Q: The target is a bacterial putative pre-16S rRNA nuclease.

Target sequence: MQRILCLDVGTKRIGVAISDPFGKTAQGITTLTRTTFPKDCVQILKILQEYDVEKIIIGLPTDLEDAEGPQAKKVRFFEEGLKKFLKENRLDIPIQFWDESFSSRDAESILLEGDLSRKKRRKVIDKLAAVLILQNYLNSYD

Starting minibinder sequence: NPGETPDELEERQENGIIENINMTIQFVDSLRAGGRLPSRRRVRRFLERLERHMAGMPQLTEEEREFIRGFARRLIERAQEELAQ

Predicted complex (target, then binder):
């Protein structure tokens, strides 16, 4: 079964999640450290080459204020550049925006209060965002 | 795991934590969708399932396991408080 990849694009890091082979659950893969946009795209390409990816989901908030904010603009710019990069590499993989679930804020709040180290907590939160966005997408279709 | 780097182990631990957190979030979402307080048995069965799932992940430290337990308890409690109103 073809996979669905999810990217949670931040300023310094990109959280990466993948659907399981049955398309039921989202699984964390890694957190990519961003450097330059071309190098970021090369890192994503390596992941796309490892998995049979049919679609890319990029996290984007649907709330009106956040959807027009500076972070959302950066994410849209990243998507435009990634789409061009994929076309130049002869990959015809559609990209779709999606928001995370209702329980995500409760989960993040509890994680910030937890007993994990600061570094591990950050890595978990970044990947978890990608997992929750993808899980919300997977739960939305039959 | 033989030949595993410290960074690879850390990543497996992070992914293991996330898997258990996602499993809990999905359970809590199902409770909220139901619209009424879950039975004690339903919550107990989930927590037993969570324990078995963690037992299958030897890479997790005891501190990480206790973190997951605390996370699950707190998230379920928030949902129960919401549903009780």
């Amino acid at each position: 079964m073809q996979r669905i990849l999810c990217l949670d694009v931040g300023t310094k890091r990109i959280g990466v999640a993948i659907s399981d082979p049955f398309g039921k659950t989202a699984q964390g893969i890694t957190t990519l450290t961003r450097t330059t946009f071309p190098k970021d795209c090369v890192q994503i390409l390596k992941i796309l080459q490892e998995y049979d990816v049919e679609k890319i989901i990029i996290g984007l908030p649907t709330d009106l204020e956040d959807a027009e904010g500076p972070q959302a603009k950066k994410v849209r710019f990243f998507e435009e550049g990634l789409k061009k990069f994929l076309k130049e590499n002869r990959l015809d993989i559609p990209i779709q925006f999606w928001d995370e679930s209702f329980s995500s804020r409760d989960a993040e709040s509890i994680l910030l209060e937890g007993d994990l180290s600061r570094k591990k907590r950050r890595k978990v939160i970044d990947k978890l965002a990608a997992v929750l966005i993808l899980q919300n997408y997977l739960n939305s279709y039959d | 795991n033989p030949g595993e780097t410290p960074d690879e182990l850390e990543e497996r631990q992070e992914n293991g934590i996330i898997e258990n957190i996602n499993m809990t979030i999905q359970f809590v979402d199902s409770l909220r969708a139901g619209g009424r307080l879950p039975s004690r048995r339903r919550v107990r069965r989930f927590l037993e399932r969570l324990e078995r799932h963690m037992a299958g992940m030897p890479q997790l430290t005891e501190e990480e396991r206790e973190f997951i337990r605390g996370f699950a308890r707190r998230l379920i409690e928030r949902a129960q408080e919401e549903l009780a109103q």

A: Every structure and binding effect here is a computer prediction, not a measurement.

Q: Round 1 is N22H, in the binder's first helix. What happens?

A: Asn22 lies against the target's Val131 and Gln135 and hydrogen-bonds to the latter. Histidine is expected to make little difference, so the starting design remains the reference, the best design so far. The ring touches both residues but loses the hydrogen bond, which suggests that this bond is dispensable.

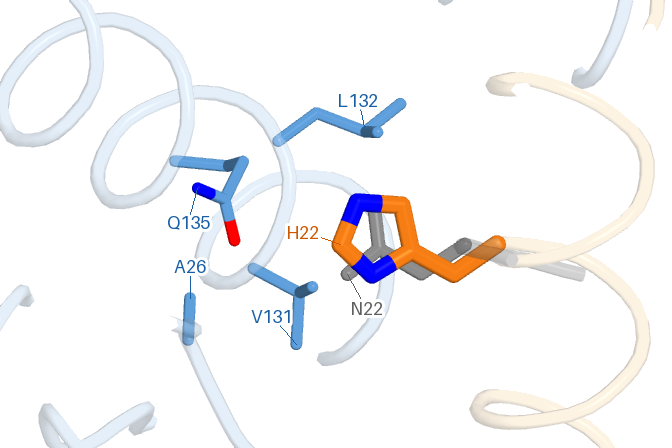
N22H is shown near the target's Val131 and Gln135, with the old side chain gray, the new one orange and target residues blue. Dashes in these pictures mark polar contacts in a single prediction; the text follows the consensus of the predictions, so the two can differ.

Q: What about E64L, in the binder's third helix, in round 2?

A: Glu64 forms a salt bridge with the target's Lys120. No real change is expected from leucine, and the reference stays. Leu64 only grazes the target's Leu116 and Lys120, so the charge pair seems to contribute little.

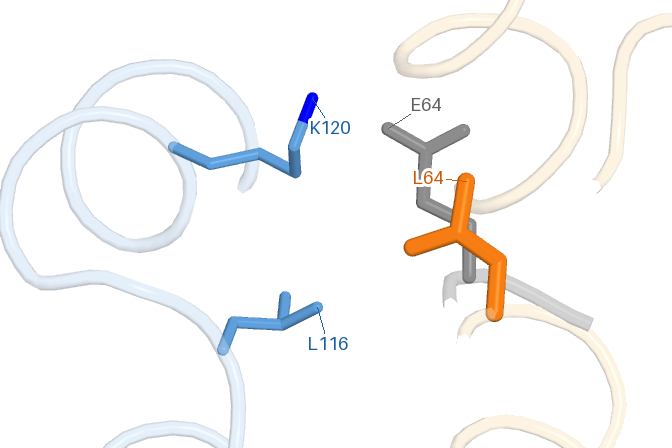
E64L is shown beside the target's Leu116 and Lys120.

Q: Round 3 reverses a charge in the first helix with E14R. How does it fare?

A: Glu14 rests against the target's Lys123 and Val124 and pairs with its Lys127. The substitution is expected to hurt and is dropped. Arg14 loses the salt bridge and brings a positive charge close to the target's Lys123, making repulsion a likely cause.

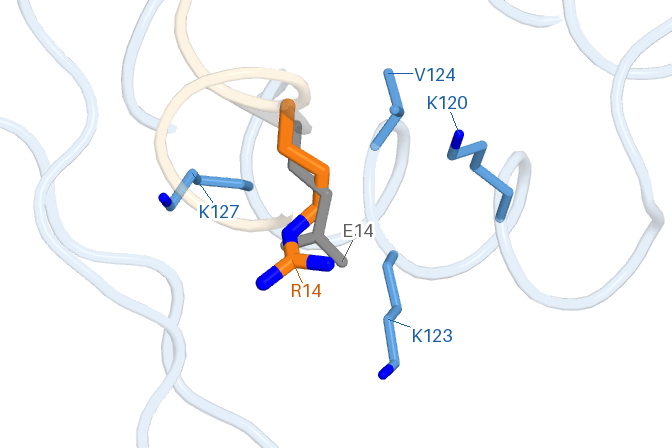
E14R is shown with the target's Lys123, Val124 and Lys127.

Q: And E64D in round 4?

A: This shortens the binder glutamate that pairs with the target's Lys120. Predicted binding stays about level, so glutamate remains. Aspartate, though one carbon shorter, still reaches the lysine and appears to do the same job.

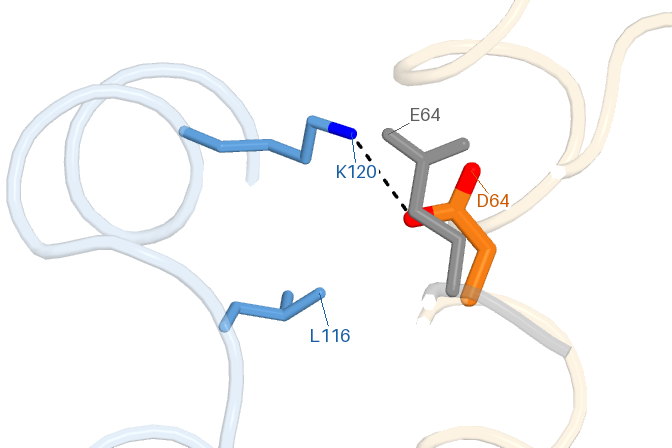
E64D is shown next to the target's Leu116 and Lys120.

Q: What does R74K do in round 5?

A: Arg74, in the binder's third helix, leans on the target's Ile110. Lysine is expected neither to help nor to hurt, and it is not kept. It preserves that contact, probably because both side chains offer a long hydrocarbon stem to the isoleucine.

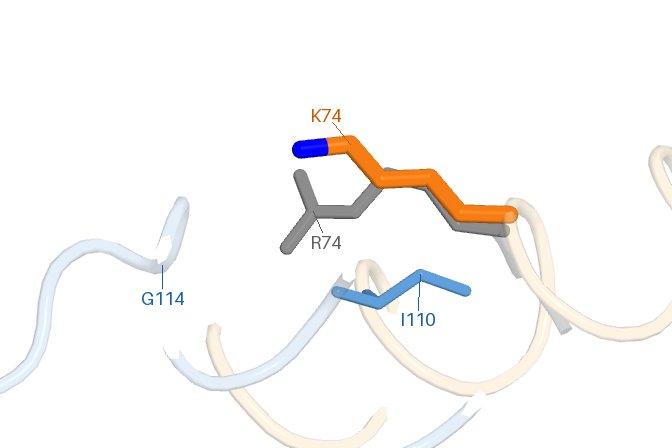
R74K is shown with the target's Ile110 and Gly114.

Q: Round 6 adds a hydroxyl with F67Y. What follows?

A: Phe67, also in the binder's third helix, sits against the target's helical Leu111 and the loop residues Gly114 and Leu116. Tyrosine is expected to help, and this design becomes the reference.

Tyr67 retains those contacts, reaches the target's Asp115 and Arg121, and hydrogen-bonds to the backbone of its Leu111. The hydroxyl plausibly anchors a ring that already suits the site. Nearby, the target's Leu116 gains contact with the binder's Glu63 and loses it with the binder's Ile17.

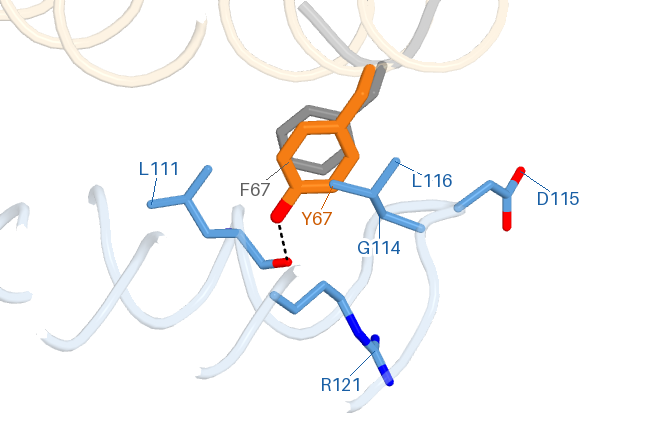
F67Y is shown among the target's Leu111, Gly114, Asp115, Leu116 and Arg121.

Q: How does I18S compare in round 7?

A: Ile18, in the binder's first helix, nestles among the target's Val124, Lys127, Leu128 and Val131. The prediction is essentially unchanged, and the reference holds. Serine only brushes the target's Leu128 and Val131. Giving up so much nonpolar contact would normally carry a cost, and the contacts do not explain why none appears.

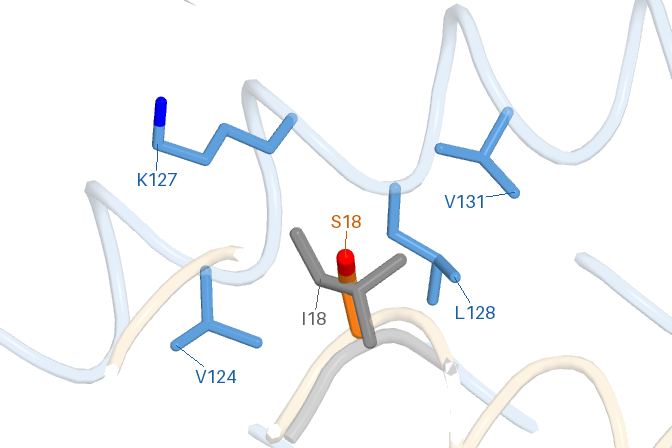
I18S is shown facing the target's Val124, Lys127, Leu128 and Val131.

Q: Round 8 is E10W. What comes of a large aromatic there?

A: Glu10, early in the binder's first helix, makes a salt bridge with the target's Lys123. The expected effect is negligible, so glutamate stays. Tryptophan gives up the bridge and merely skims the target's Lys120, suggesting that this position carries little of the interface.

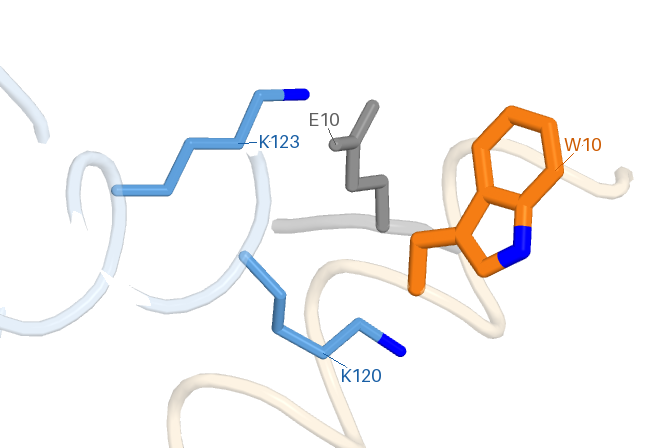
E10W is shown near the target's Lys120 and Lys123.

Q: What about I18V in round 9?

A: The binder's Ile18 still touches the target's Val124, Lys127, Leu128 and Val131. Trimming it to valine is expected to help, and the reference now carries F67Y+I18V.

Valine keeps the same partners, while the binder's Glu14 settles against the target's Lys127. Elsewhere, the binder's Gln26 and Asp29 lose hydrogen bonds to the target's Gln135 and Ser103. A smaller nonpolar group may let the helix seat more comfortably while keeping contacts that serine gives up, though that is an inference.

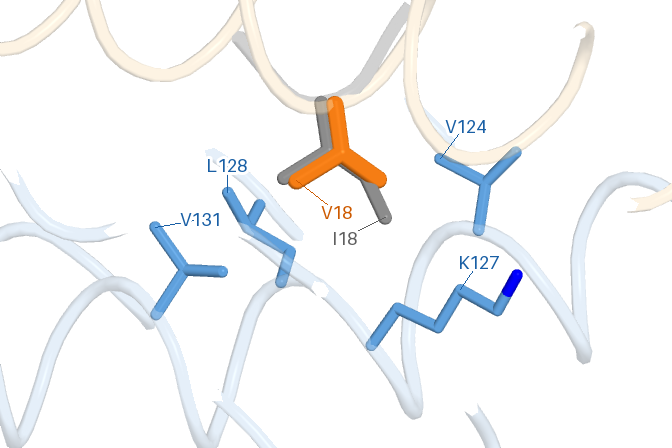
I18V is shown with the target's Val124, Lys127, Leu128 and Val131.

Q: Round 10 makes the same trim further along that helix, I25V. What is the result?

A: The binder's Ile25 spans the target's Ala107, Leu128 and Leu132. Here valine is expected to hurt, so isoleucine is retained. Of those partners, Val25 reaches only Leu132, probably leaving a hydrophobic patch underfilled. The binder's Asn15 also loses its hydrogen bonds to the backbone of the target's Gly28 and Ile29.

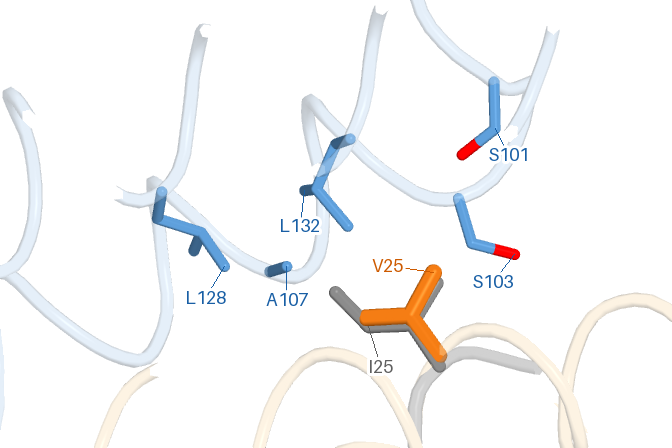
I25V is shown near the target's Ala107, Leu128 and Leu132.

Q: And V18E in round 11?

A: The binder's Val18 lies among the target's Val124, Lys127, Leu128 and Val131. Glutamate is expected to hurt, and valine stays. Glu18 hydrogen-bonds to the backbone of the target's Gly28 but keeps only Val131 of the former partners. The binder's Glu11 also loses its hold on the target's Thr30 and Lys127. A charge probably suits this largely nonpolar spot poorly and disturbs its neighbours.

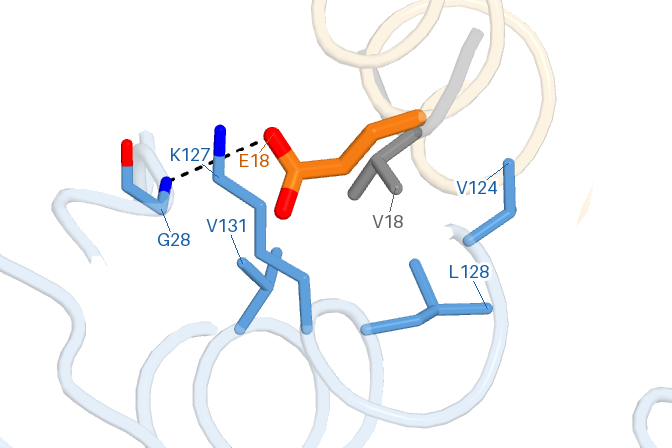
V18E is shown with the target's Gly28, Val124, Lys127, Leu128 and Val131.

Q: What does G3D change in round 12?

A: Gly3 sits in a loop at the binder's start, with no lasting target contact. Binding is expected to be much the same, and the substitution is left out. Aspartate finds no steady partner either, presumably because it lies too far from the target.

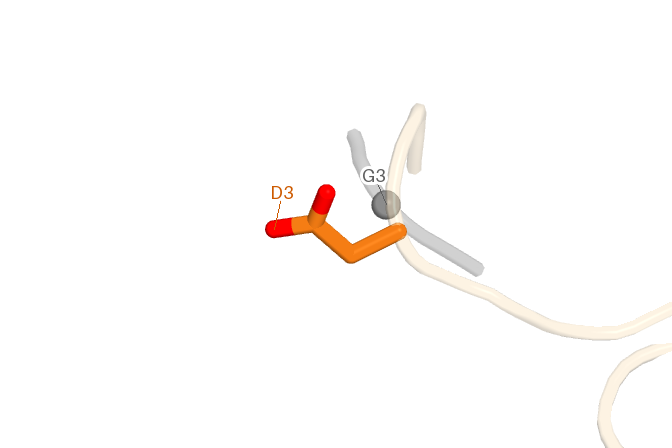
G3D is shown with no target residue close enough to be drawn.

Q: Round 13 applies E64D to the current reference. How does it go?

A: The binder's Glu64 still pairs with the target's Lys120. Once again no appreciable effect is expected, and the reference stands. Asp64 maintains the salt bridge, so either acid seems adequate, even though the binder's Tyr67 loses touch with the target's Arg121.

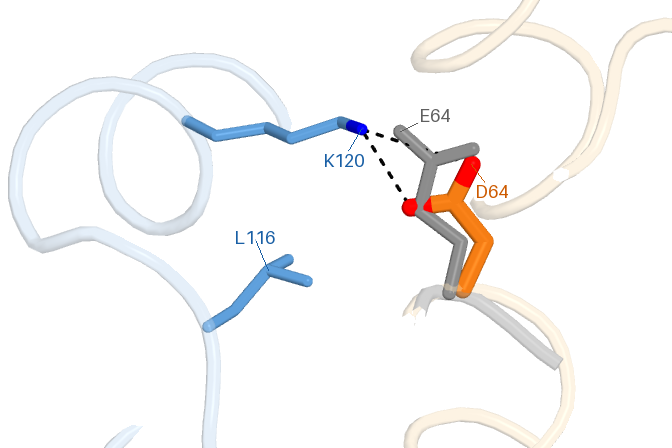
E64D is shown beside the target's Leu116 and Lys120.

Q: What about E64W in round 14?

A: This replaces the same partner of the target's Lys120 with a bulky ring. It is expected to hurt and is not carried forward. Trp64 spreads over the target's Leu116, Lys120 and Val124, but the binder's Tyr67 loses contact with the target's Asp115 and Arg121. Since leucine removes the salt bridge without a clear penalty, crowding near the tyrosine is a likelier cause than the lost charge.

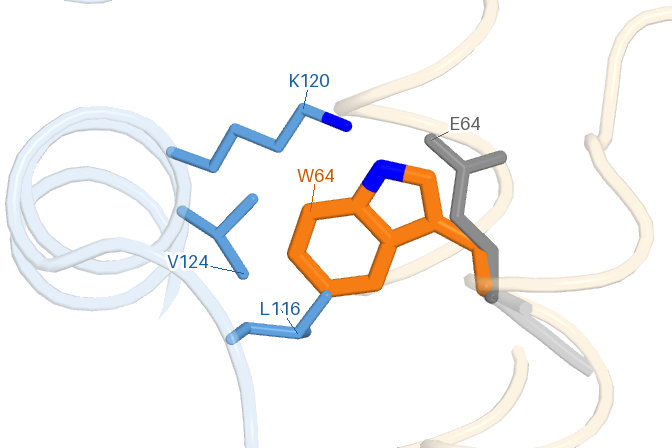
E64W is shown with the target's Leu116, Lys120 and Val124.

Q: Round 15 is E14V. What happens without that acid?

A: In the reference, the binder's Glu14 lies along the target's Lys123 and Lys127 and forms salt bridges with both. Valine comes out about even in the predictions, so glutamate remains. Val14 touches both lysines and the target's Val124, and this nonpolar contact may offset the missing bridges.

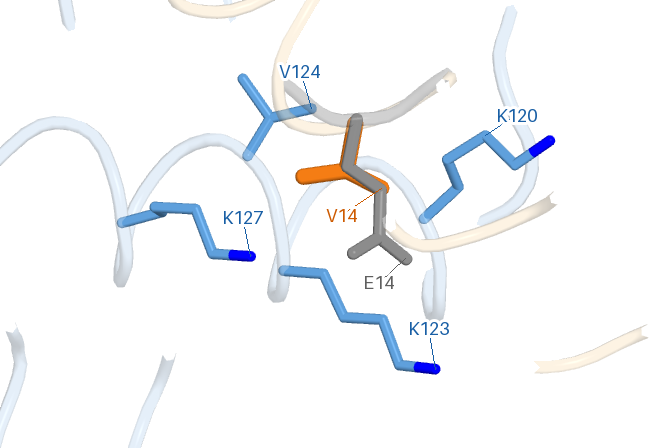
E14V is shown near the target's Lys123, Val124 and Lys127.

Q: How does I17L fare in round 16?

A: Ile17, in the binder's first helix, contacts the target's Val124. Little change is expected, and the reference is unaltered. Leucine meets the same valine, so the branching of the side chain seems unimportant here.

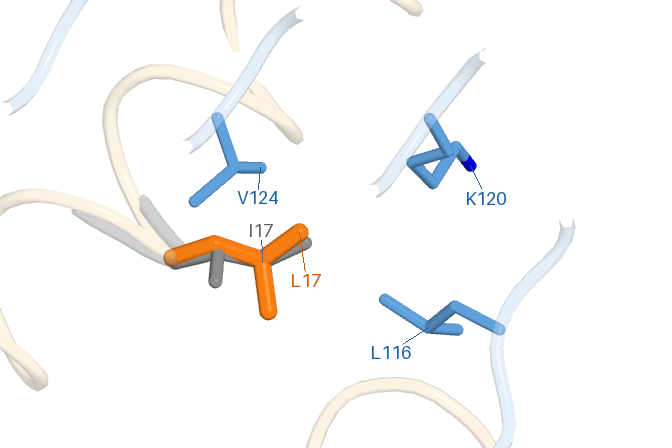
I17L is shown with the target's Leu116, Lys120 and Val124.

Q: Round 17 enlarges an aromatic with Y67W. What is predicted?

A: The binder's Tyr67 hydrogen-bonds to the backbone of the target's Leu111 and touches that residue along with Gly114, Asp115, Leu116 and Arg121. Tryptophan is expected to hurt badly, and tyrosine stays.

Trp67 loses the hydrogen bond and the Arg121 contact. The binder's Ile21 also parts from the target's Leu111, as does the binder's Glu63 from Leu116. Phenylalanine lacks that bond too, so the large penalty may also reflect the bigger ring displacing its neighbours.

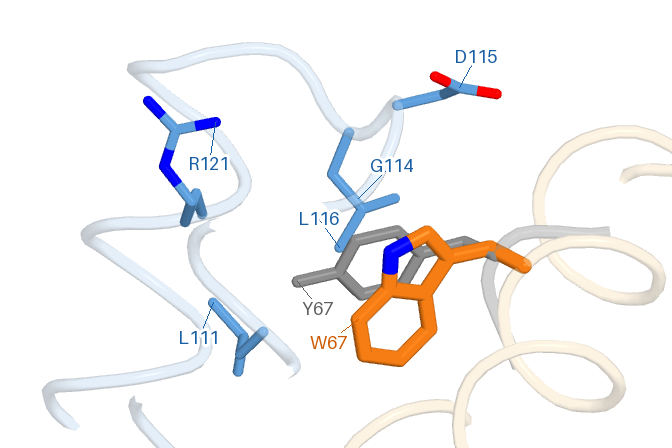
Y67W is shown among the target's Leu111, Gly114, Asp115, Leu116 and Arg121.

Q: And Q26Y in round 18?

A: Gln26, in the binder's first helix, rests on the target's Gln135 and hydrogen-bonds to its Asn139. A tyrosine here is expected to hurt, so it is set aside. The ring touches Asn139 without the hydrogen bond and leaves Gln135. This polar patch probably accommodates a flexible amide better than a rigid aromatic.

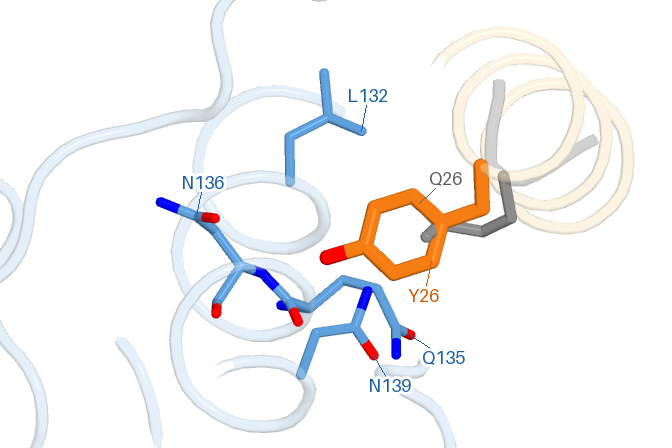
Q26Y is shown beside the target's Gln135 and Asn139.

Q: What does E14Q do in round 19?

A: It neutralizes the binder's Glu14, which bridges to the target's Lys123 and Lys127. Neither gain nor loss is expected, and the reference stays. Gln14 still lies against both lysines without the salt bridges. Taken with valine and arginine, this suggests that avoiding a positive charge matters more than keeping a negative one.

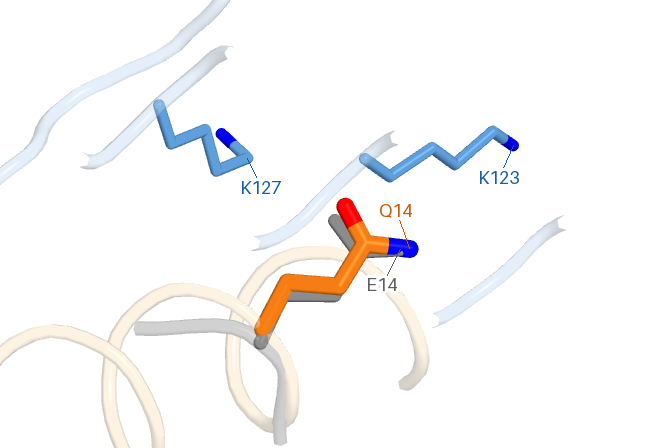
E14Q is shown with the target's Lys123 and Lys127.

Q: Which design ranks best overall?

A: The one carrying F67Y+I18V. It is predicted to bind far better than the starting design, and its interface is modelled with confidence.

Final sequence: NPGETPDELEERQENGIVENINMTIQFVDSLRAGGRLPSRRRVRRFLERLERHMAGMPQLTEEEREYIRGFARRLIERAQEELAQ

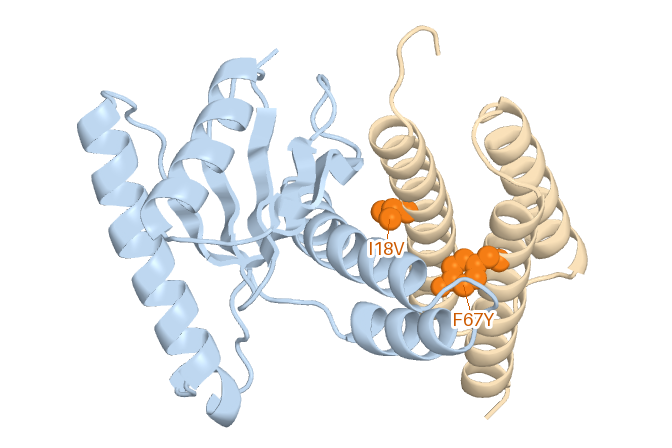
The whole final complex is shown with the target pale blue, the binder pale orange and the side chains changed by F67Y+I18V as orange spheres.

Q: What does this target want from a binder?

A: The predictions favor closely fitted side chains on the binder's first and third helices. At binder position 67 they prefer tyrosine, which bonds to the backbone of the target's Leu111 and lies along the adjoining loop. Position 18 does best with valine against the target's Val124, Leu128 and Val131, whereas position 25 favors the longer isoleucine, reaching the target's Ala107, Leu128 and Leu132. At position 26, glutamine is preferred to tyrosine.

The binder's Ile21, Phe71 and Leu75 add nonpolar contact, and its Glu11, Asn15, Arg32 and Arg78 add polar links, though no substitution tests them. The salt bridges at binder positions 10, 14 and 64 each appear dispensable, and position 14 accepts an acidic or neutral residue.

The predictions disfavor arginine at binder position 14 beside the target's lysines, glutamate at 18, a shortened side chain at 25, and tryptophan at 64 or, above all, at 67.